Client: My target is the Tubulin/FtsZ GTPase domain-containing protein from Candidatus Thermoplasmatota, possibly just one domain: MDVRVIGVGTLGRRMVVSLAKERKLKAQFVVVDDGDCDCCMTLTLDELKEAVPEILSADRVFILGALGGRTGTRAVEILIEHPAAASPRVEFYLVLPFAAESLRRRRAERLVARMKELGASVHLFDNEHLLRLNGHTTLRRAITIFPMRIQEAMYNFFRLSKETLEYEGFRLKDLDREIRLLEAVPAR

My starting nanobody, numbered sequentially, is: QVQLVESGGGLVQAGGSLRLSCAASGSISGRYRMGWYRQAPGKQRELVAAILSSGRTRYADSVKGRFTISRDNAKNTVYLQMNSLKPGDTAVYYCNLILFGGGLLDEYWGQGTQVTVSS

Predicted complex (target, then binder):
Amino acid sequence: MDVRVIGVGTLGRRMVVSLAKERKLKAQFVVVDDGDCDCCMTLTLDELKEAVPEILSADRVFILGALGGRTGTRAVEILIEHPAAASPRVEFYLVLPFAAESLRRRRAERLVARMKELGASVHLFDNEHLLRLNGHTTLRRAITIFPMRIQEAMYNFFRLSKETLEYEGFRLKDLDREIRLLEAVPAR
Amino acid sequence: QVQLVESGGGLVQAGGSLRLSCAASGSISGRYRMGWYRQAPGKQRELVAAILSSGRTRYADSVKGRFTISRDNAKNTVYLQMNSLKPGDTAVYYCNLILFGGGLLDEYWGQGTQVTVSS
Repeated sequence: MDVRVIGVGTLGRRMVVSLAKERKLKAQFVVVDDGDCDCCMTLTLDELKEAVPEILSADRVFILGALGGRTGTRAVEILIEHPAAASPRVEFYLVLPFAAESLRRRRAERLVARMKELGASVHLFDNEHLLRLNGHTTLRRAITIFPMRIQEAMYNFFRLSKETLEYEGFRLKDLDREIRLLEAVPAR
Repeated sequence: QVQLVESGGGLVQAGGSLRLSCAASGSISGRYRMGWYRQAPGKQRELVAAILSSGRTRYADSVKGRFTISRDNAKNTVYLQMNSLKPGDTAVYYCNLILFGGGLLDEYWGQGTQVTVSS
């Protein structure tokens, strides 16, 4: 009944803004980022700290974002300190940074390992796999793939048609070849 | 259920001052964020200032040093003191309240009050 979709950091914000524009997803949308959006509630990290029990108390909670950046990673760290983050009703959809971003990558991997130890439900999308598309598409197009896959998971949960799903000027249906070349990063 | 009542908008010359008030009807004890957004014609709504129930404040860069948010806890009222007003501050100003209580994240908006800064 009560569904909450939380976008953390810049990528999470962009995904939530895109989902909220659809207006067919019956969810409360929340953004945790320094930027504002006029379509949904926006919280800073300090405000998130005060709202964690409420954030995690909905019947289903989806947390969307990228790890490696400051706000997105820190938001996930804050959320998993609360025991409810390990509930199966709480699901994380997270993009890992490229391996070349070594410090960010290591921090992200440690956080994911901790999340798995706590029993959290984590769906991973590894940017390193996008390197397999080198020579087959543009970078601008490639970096939309995992955000679209995450939004596709939301559409599947709400049982919505994905034919009109688009993100940042690209449609999901126009990425079939690129998606076939890739595999989703499994939750561990 | 909470209603927000705004007051204090109007016409003012550049360099002048205005003080906006927003009173919340009903109980808002506990954790919350209260503040002000503004929207100029043809622009997206933007945060101006916010205050948490803890007393921590936040301001948009464009208003830092000119605007001050404060609250009266006994009256469930927040104030926005706007000094050194510029024509670019012309907008509809909306009071906003987010309640973090009882497993709820509830958001409330005022009807808006016009602020017009003439050159």

Consultant: All structures and binding changes here are computed, and none is confirmed by measurement.

Client: Is the binder's E107Q variant a predicted improvement or a regression?

Consultant: Neither; it performs on par, so the starting design remains our reference. Both side chains at this CDR3 position rest against target M41, suggesting that the contact needs no charge.

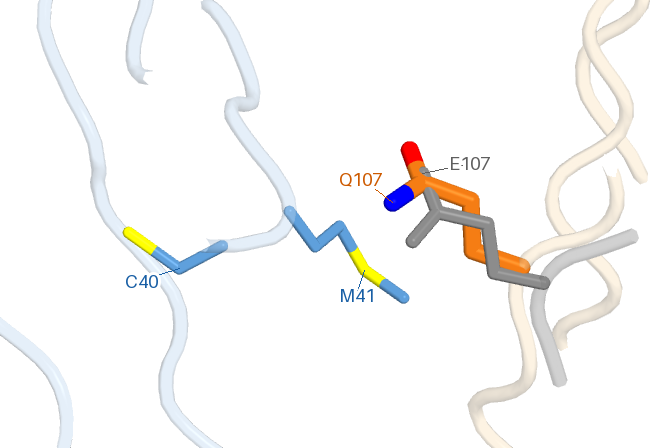
E107Q near target C40 and M41, with the old side chain gray, the new orange and target residues blue. Dashes in these pictures mark polar contacts in a single prediction; some don't hold up in repeat predictions, and the text doesn't count them.

Client: Would ordering R31Y with L105P give me a better binder?

Consultant: No, a far worse one is predicted, with no reliable pose. In CDR1, R31 forms a salt bridge with target E54 and a hydrogen bond to E50's backbone. In CDR3, L105 lies against target R4, M41, E54 and I55, and its backbone hydrogen-bonds to Q28. Tyrosine lacks the charge and proline constrains the backbone, so either could be responsible.

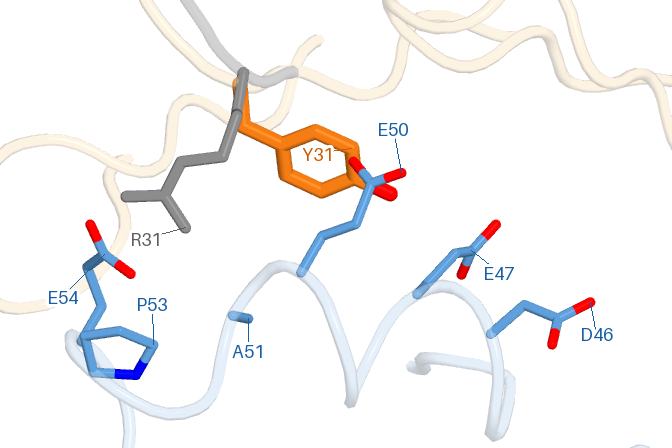
R31Y, overlaid on the reference pose, near target E50 and E54.

Client: Could R56Y with L105I give a tighter hold?

Consultant: No, a much looser predicted hold, and the binder's placement becomes uncertain. Tyrosine cannot keep the salt bridge from R56 in CDR2 to target D46, while isoleucine reshapes residue 105. Their effects can't be separated here.

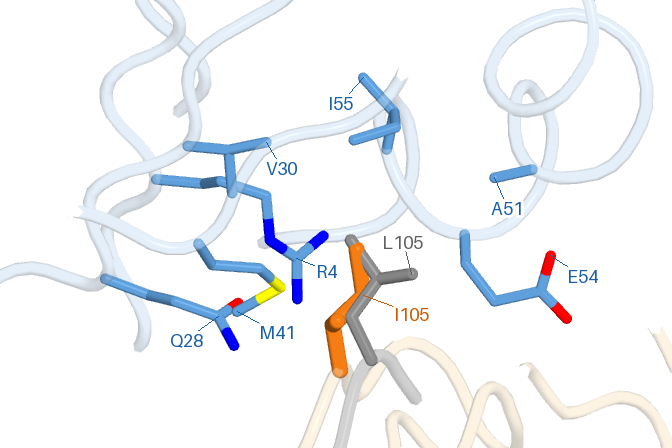
L105I among target R4, Q28, M41 and I55.

Client: Up, down or flat: binding after R58H with L105V?

Consultant: Sharply down in the prediction, with no dependable pose. R58 in CDR2 leans on target T44 and pairs with E47. Histidine is shorter and mostly neutral, and valine has less reach than leucine, so both contact sites may suffer.

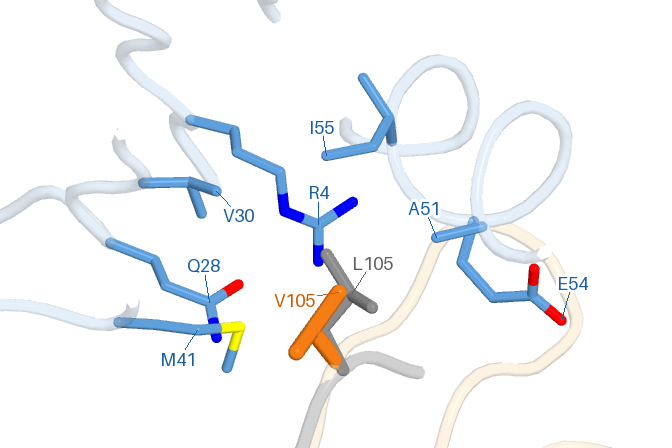
L105V, overlaid on the reference pose, near target R4, M41 and I55.

Client: Will the target be bound less tightly after R56P?

Consultant: No, more tightly, according to the prediction, and this becomes the reference. The salt bridge to target D46 disappears, and proline makes no lasting target contact. It may steady CDR2, but the contacts don't explain the gain.

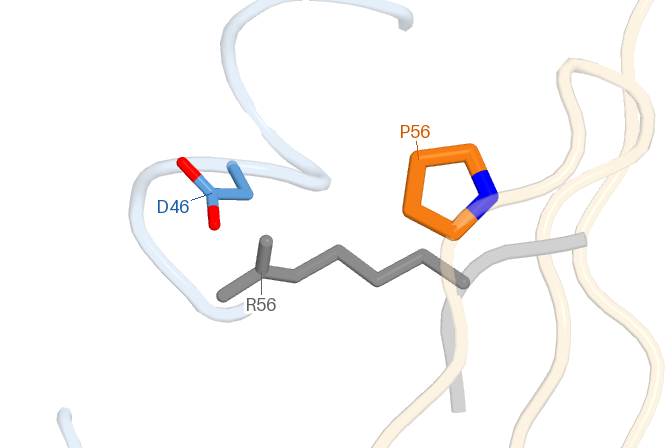
R56P near target D46.

Client: Is R31S with I98M an improvement or a regression?

Consultant: A predicted regression. Serine only grazes target E50, losing the backbone hydrogen bond and the E54 salt bridge. In CDR3, methionine keeps I98's contact with target M41 and adds L43. Losing the charge pair is a plausible cause, though methionine may contribute.

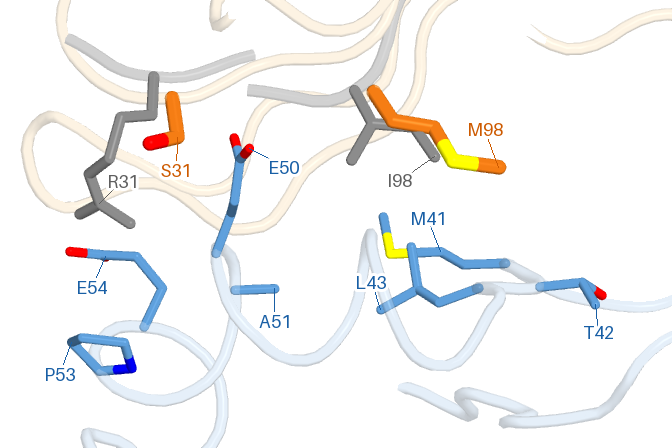
R31S and I98M near target M41, L43, E50 and E54.

Client: Would F100Y with G101H be a better binder to order?

Consultant: No, it is predicted to be far worse, with no convincing pose. F100 in CDR3 sits against target E50, A51 and E54, while G101 just brushes E54. The added hydroxyl may fit poorly, or the loop may need glycine's flexibility.

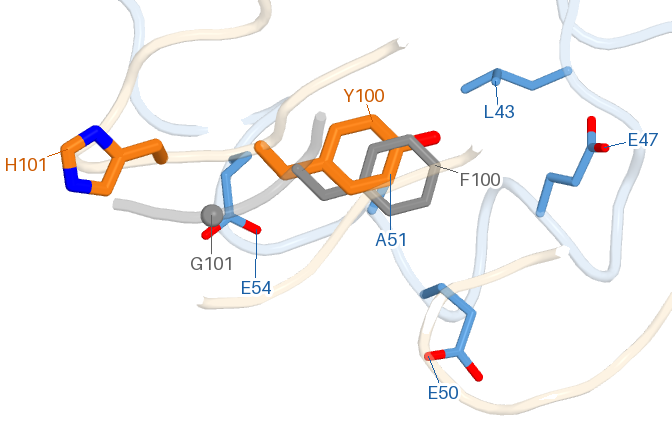
F100Y and G101H near target E50, A51 and E54.

Client: Could S54T with L105I tighten the hold?

Consultant: No, the modelled hold is looser. In CDR2, threonine loses S54's hydrogen bond to target E50, and binder F100 also loses contact with E50. Isoleucine keeps the leucine's contacts, which points toward the threonine without isolating it.

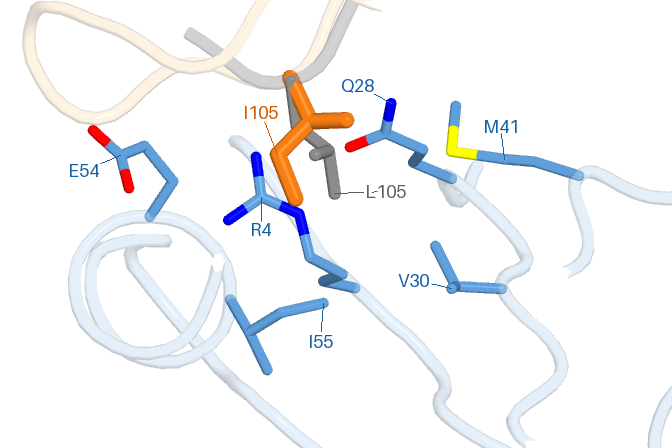
L105I beside target R4, Q28, M41, E54 and I55.

Client: Up, down or flat after L52D?

Consultant: Far down, with no trustworthy pose predicted. L52 in CDR2 nestles against target E47 and E50. Aspartate removes that nonpolar surface and puts a negative charge beside two others, which probably repel it.

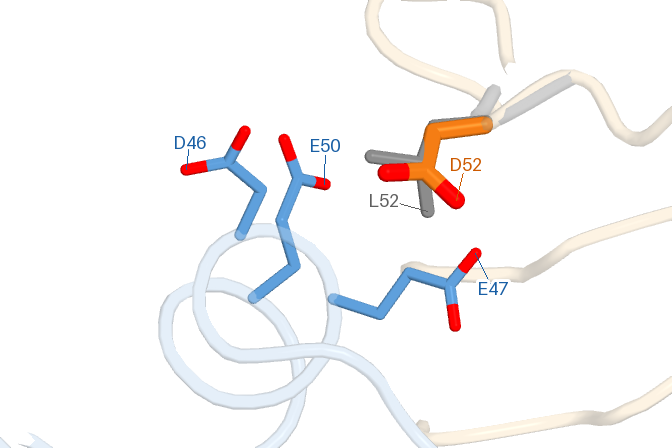
L52D, overlaid on the reference pose, near target D46, E47 and E50.

Client: Will G102N leave the target less tightly bound?

Consultant: No, about equally tightly in the prediction, so the reference stays. Both residues only skim target E54, and this CDR3 position seems to have room for a side chain.

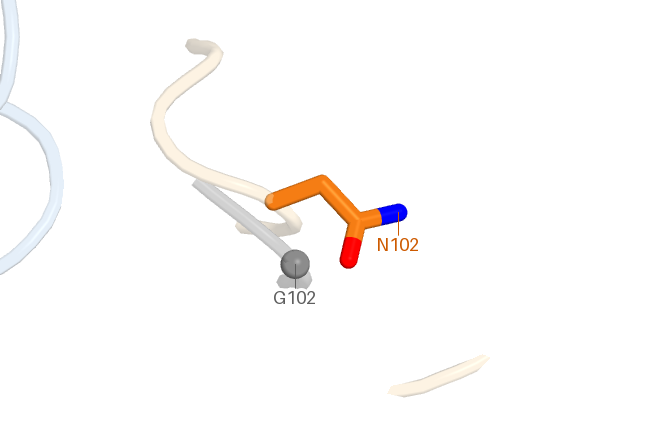
G102N, with no target residue close enough to draw.

Client: Is R58Q with I98E an improvement or a regression?

Consultant: A large predicted regression, leaving the pose unresolved. Glutamine cannot form R58's salt bridge with target E47, and glutamate puts a charge where isoleucine meets the nonpolar target M41. Either could be costly.

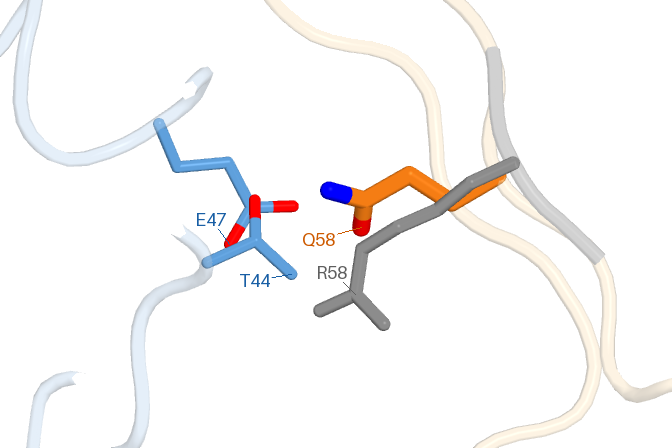
R58Q, overlaid on the reference pose, near target T44 and E47.

Client: Would ordering S54R get me a better binder?

Consultant: No, a worse one by prediction. Arginine replaces serine's hydrogen bond to target E50 with packing and a salt bridge. That looks attractive, so the contacts don't explain the loss; perhaps the site suits a small residue.

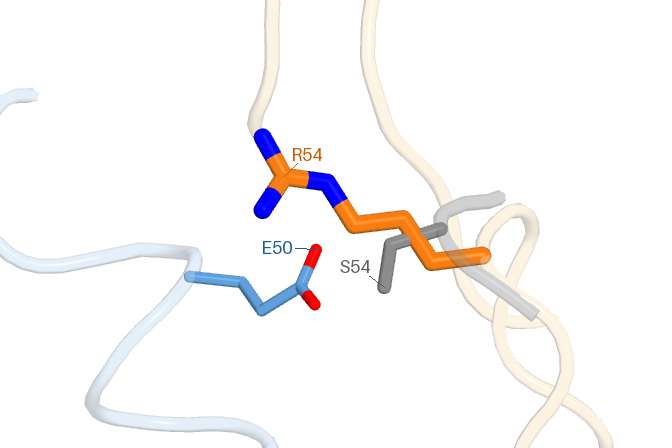
S54R beside target E50.

Client: Could L104P give a tighter hold?

Consultant: No, a looser one is expected. This CDR3 residue trades a glancing contact with target E54 for one with R4. Such small changes explain little, but proline may restrict the backbone next to L105.

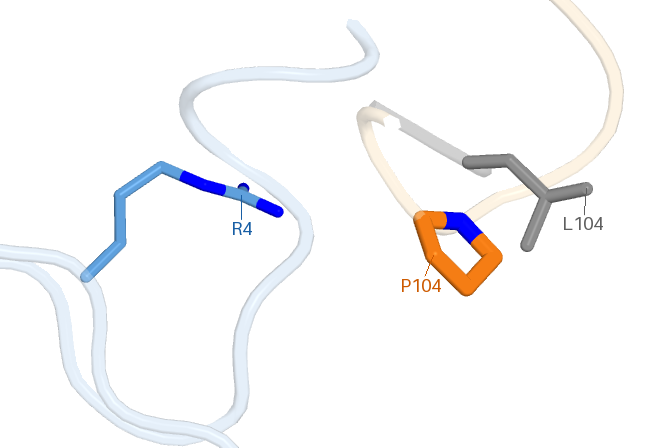
L104P near target R4.

Client: Up, down or flat after L104V with D106E?

Consultant: Up in the prediction, and both mutations join R56P in the reference. Valine, like leucine, only brushes target E54. D106 has no persistent contact, whereas the longer glutamate just reaches target Q28 and M41. That reach or a better loop shape may help, but neither mutation can take sole credit.

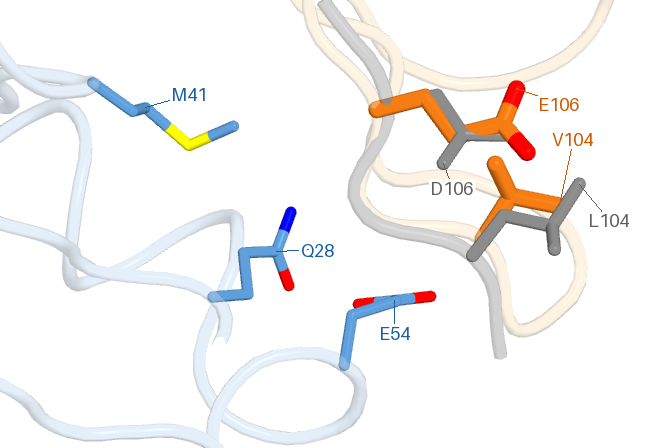
L104V and D106E near target Q28, M41 and E54.

Client: Will E107Q on this reference bind the target less tightly?

Consultant: No, about equally tightly, as modelled, so we keep E107. Glutamine again preserves the contact with target M41. Binder framework residue R45 loses its hydrogen bond to target D38's backbone, at no evident cost.

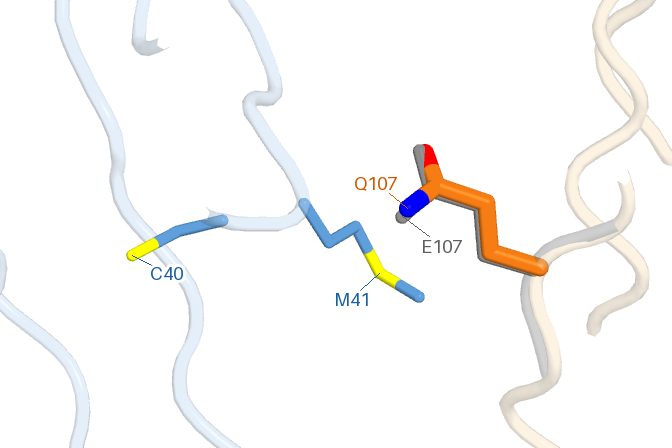
E107Q beside target C40 and M41.

Client: Is I98L an improvement or a regression?

Consultant: A predicted regression. Both residues press against target M41, so the contacts give no reason. Isoleucine's branch near the backbone may fit better or support the base of CDR3.

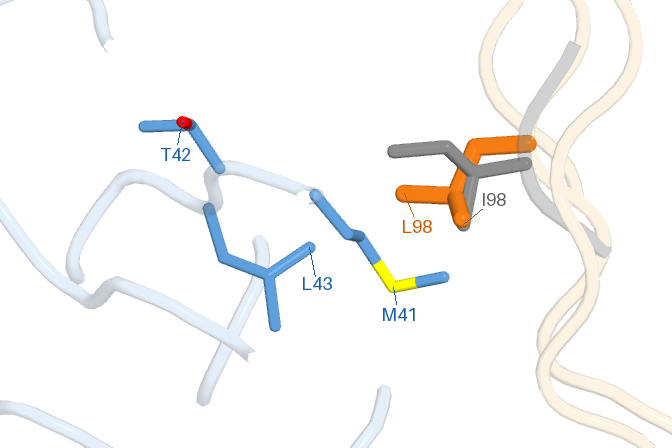
I98L near target M41, T42 and L43.

Client: Would I get a better binder by ordering S54D with F100Q?

Consultant: No, a much worse one is predicted, without a credible pose. Aspartate puts a negative charge where serine hydrogen-bonds to target E50, and glutamine removes the ring lying against target E50, A51 and E54. Both plausibly hurt.

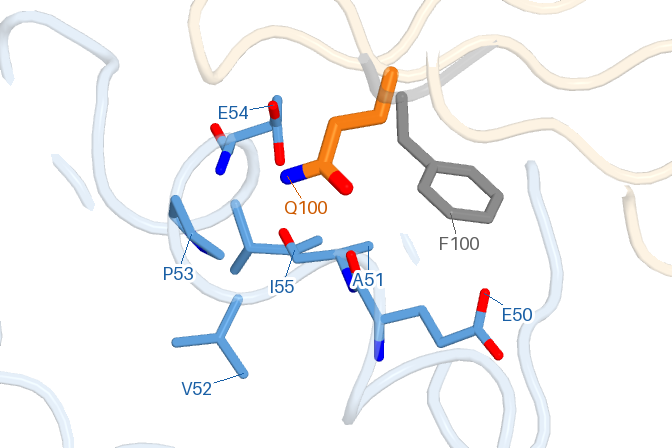
F100Q, overlaid on the reference pose, near target E50, A51 and E54.

Client: Could R58L with L105F strengthen the hold?

Consultant: No, the predicted hold is far looser and the pose uncertain. Leucine cannot replace R58's salt bridge to target E47, and phenylalanine may crowd the space L105 fills among target R4, Q28, M41 and I55. The blame could lie with either.

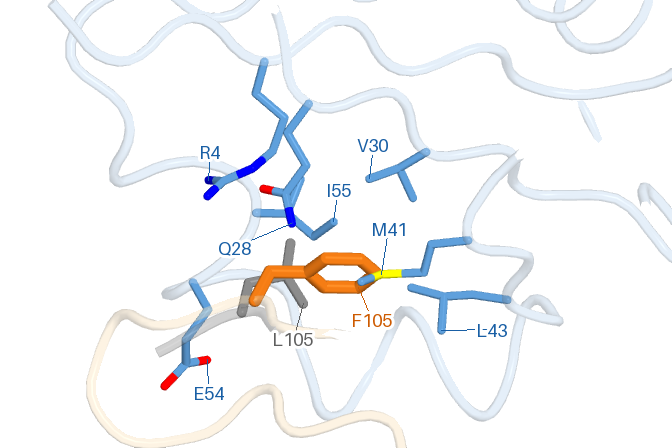
L105F, overlaid on the reference pose, near target R4, Q28, M41 and I55.

Client: Which design comes out best overall?

Consultant: The one carrying R56P, L104V and D106E. It is predicted to bind far better than the start, with moderate confidence in its interface.

Its sequence is: QVQLVESGGGLVQAGGSLRLSCAASGSISGRYRMGWYRQAPGKQRELVAAILSSGPTRYADSVKGRFTISRDNAKNTVYLQMNSLKPGDTAVYYCNLILFGGGVLEEYWGQGTQVTVSS

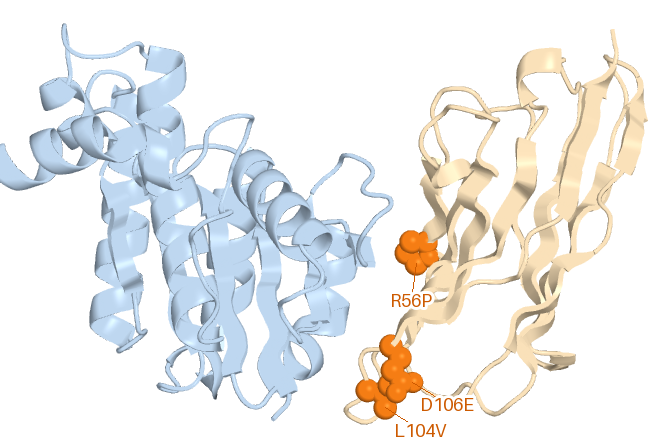
The final complex, with the target pale blue, the binder pale orange and the side chains changed by R56P, L104V and D106E as orange spheres.

Client: So what does this target want from a binder?

Consultant: The predictions favor arginines facing its acidic helix: binder R31 at target E54, and R33 and R58 at E47. They also favor nonpolar side chains, with L52 and F100 against that helix, I98 on target M41, and L105 between M41 and I55. Small, polar S54 suits target E50, and binder L47 adds a backbone hydrogen bond to target D36. R33 and L47 are never varied, and R31, R58, F100 and L105 change only in pairs, so their individual importance is inferred.

At the binder's edges, the predictions favor proline at 56 and V104 together with E106, and they tolerate N102 and Q107. They argue against aspartate at 52, arginine at 54, leucine at 98 and proline at 104. They also discourage judging by salt bridges alone: predicted binding improves when R56P removes one and worsens when S54R adds one.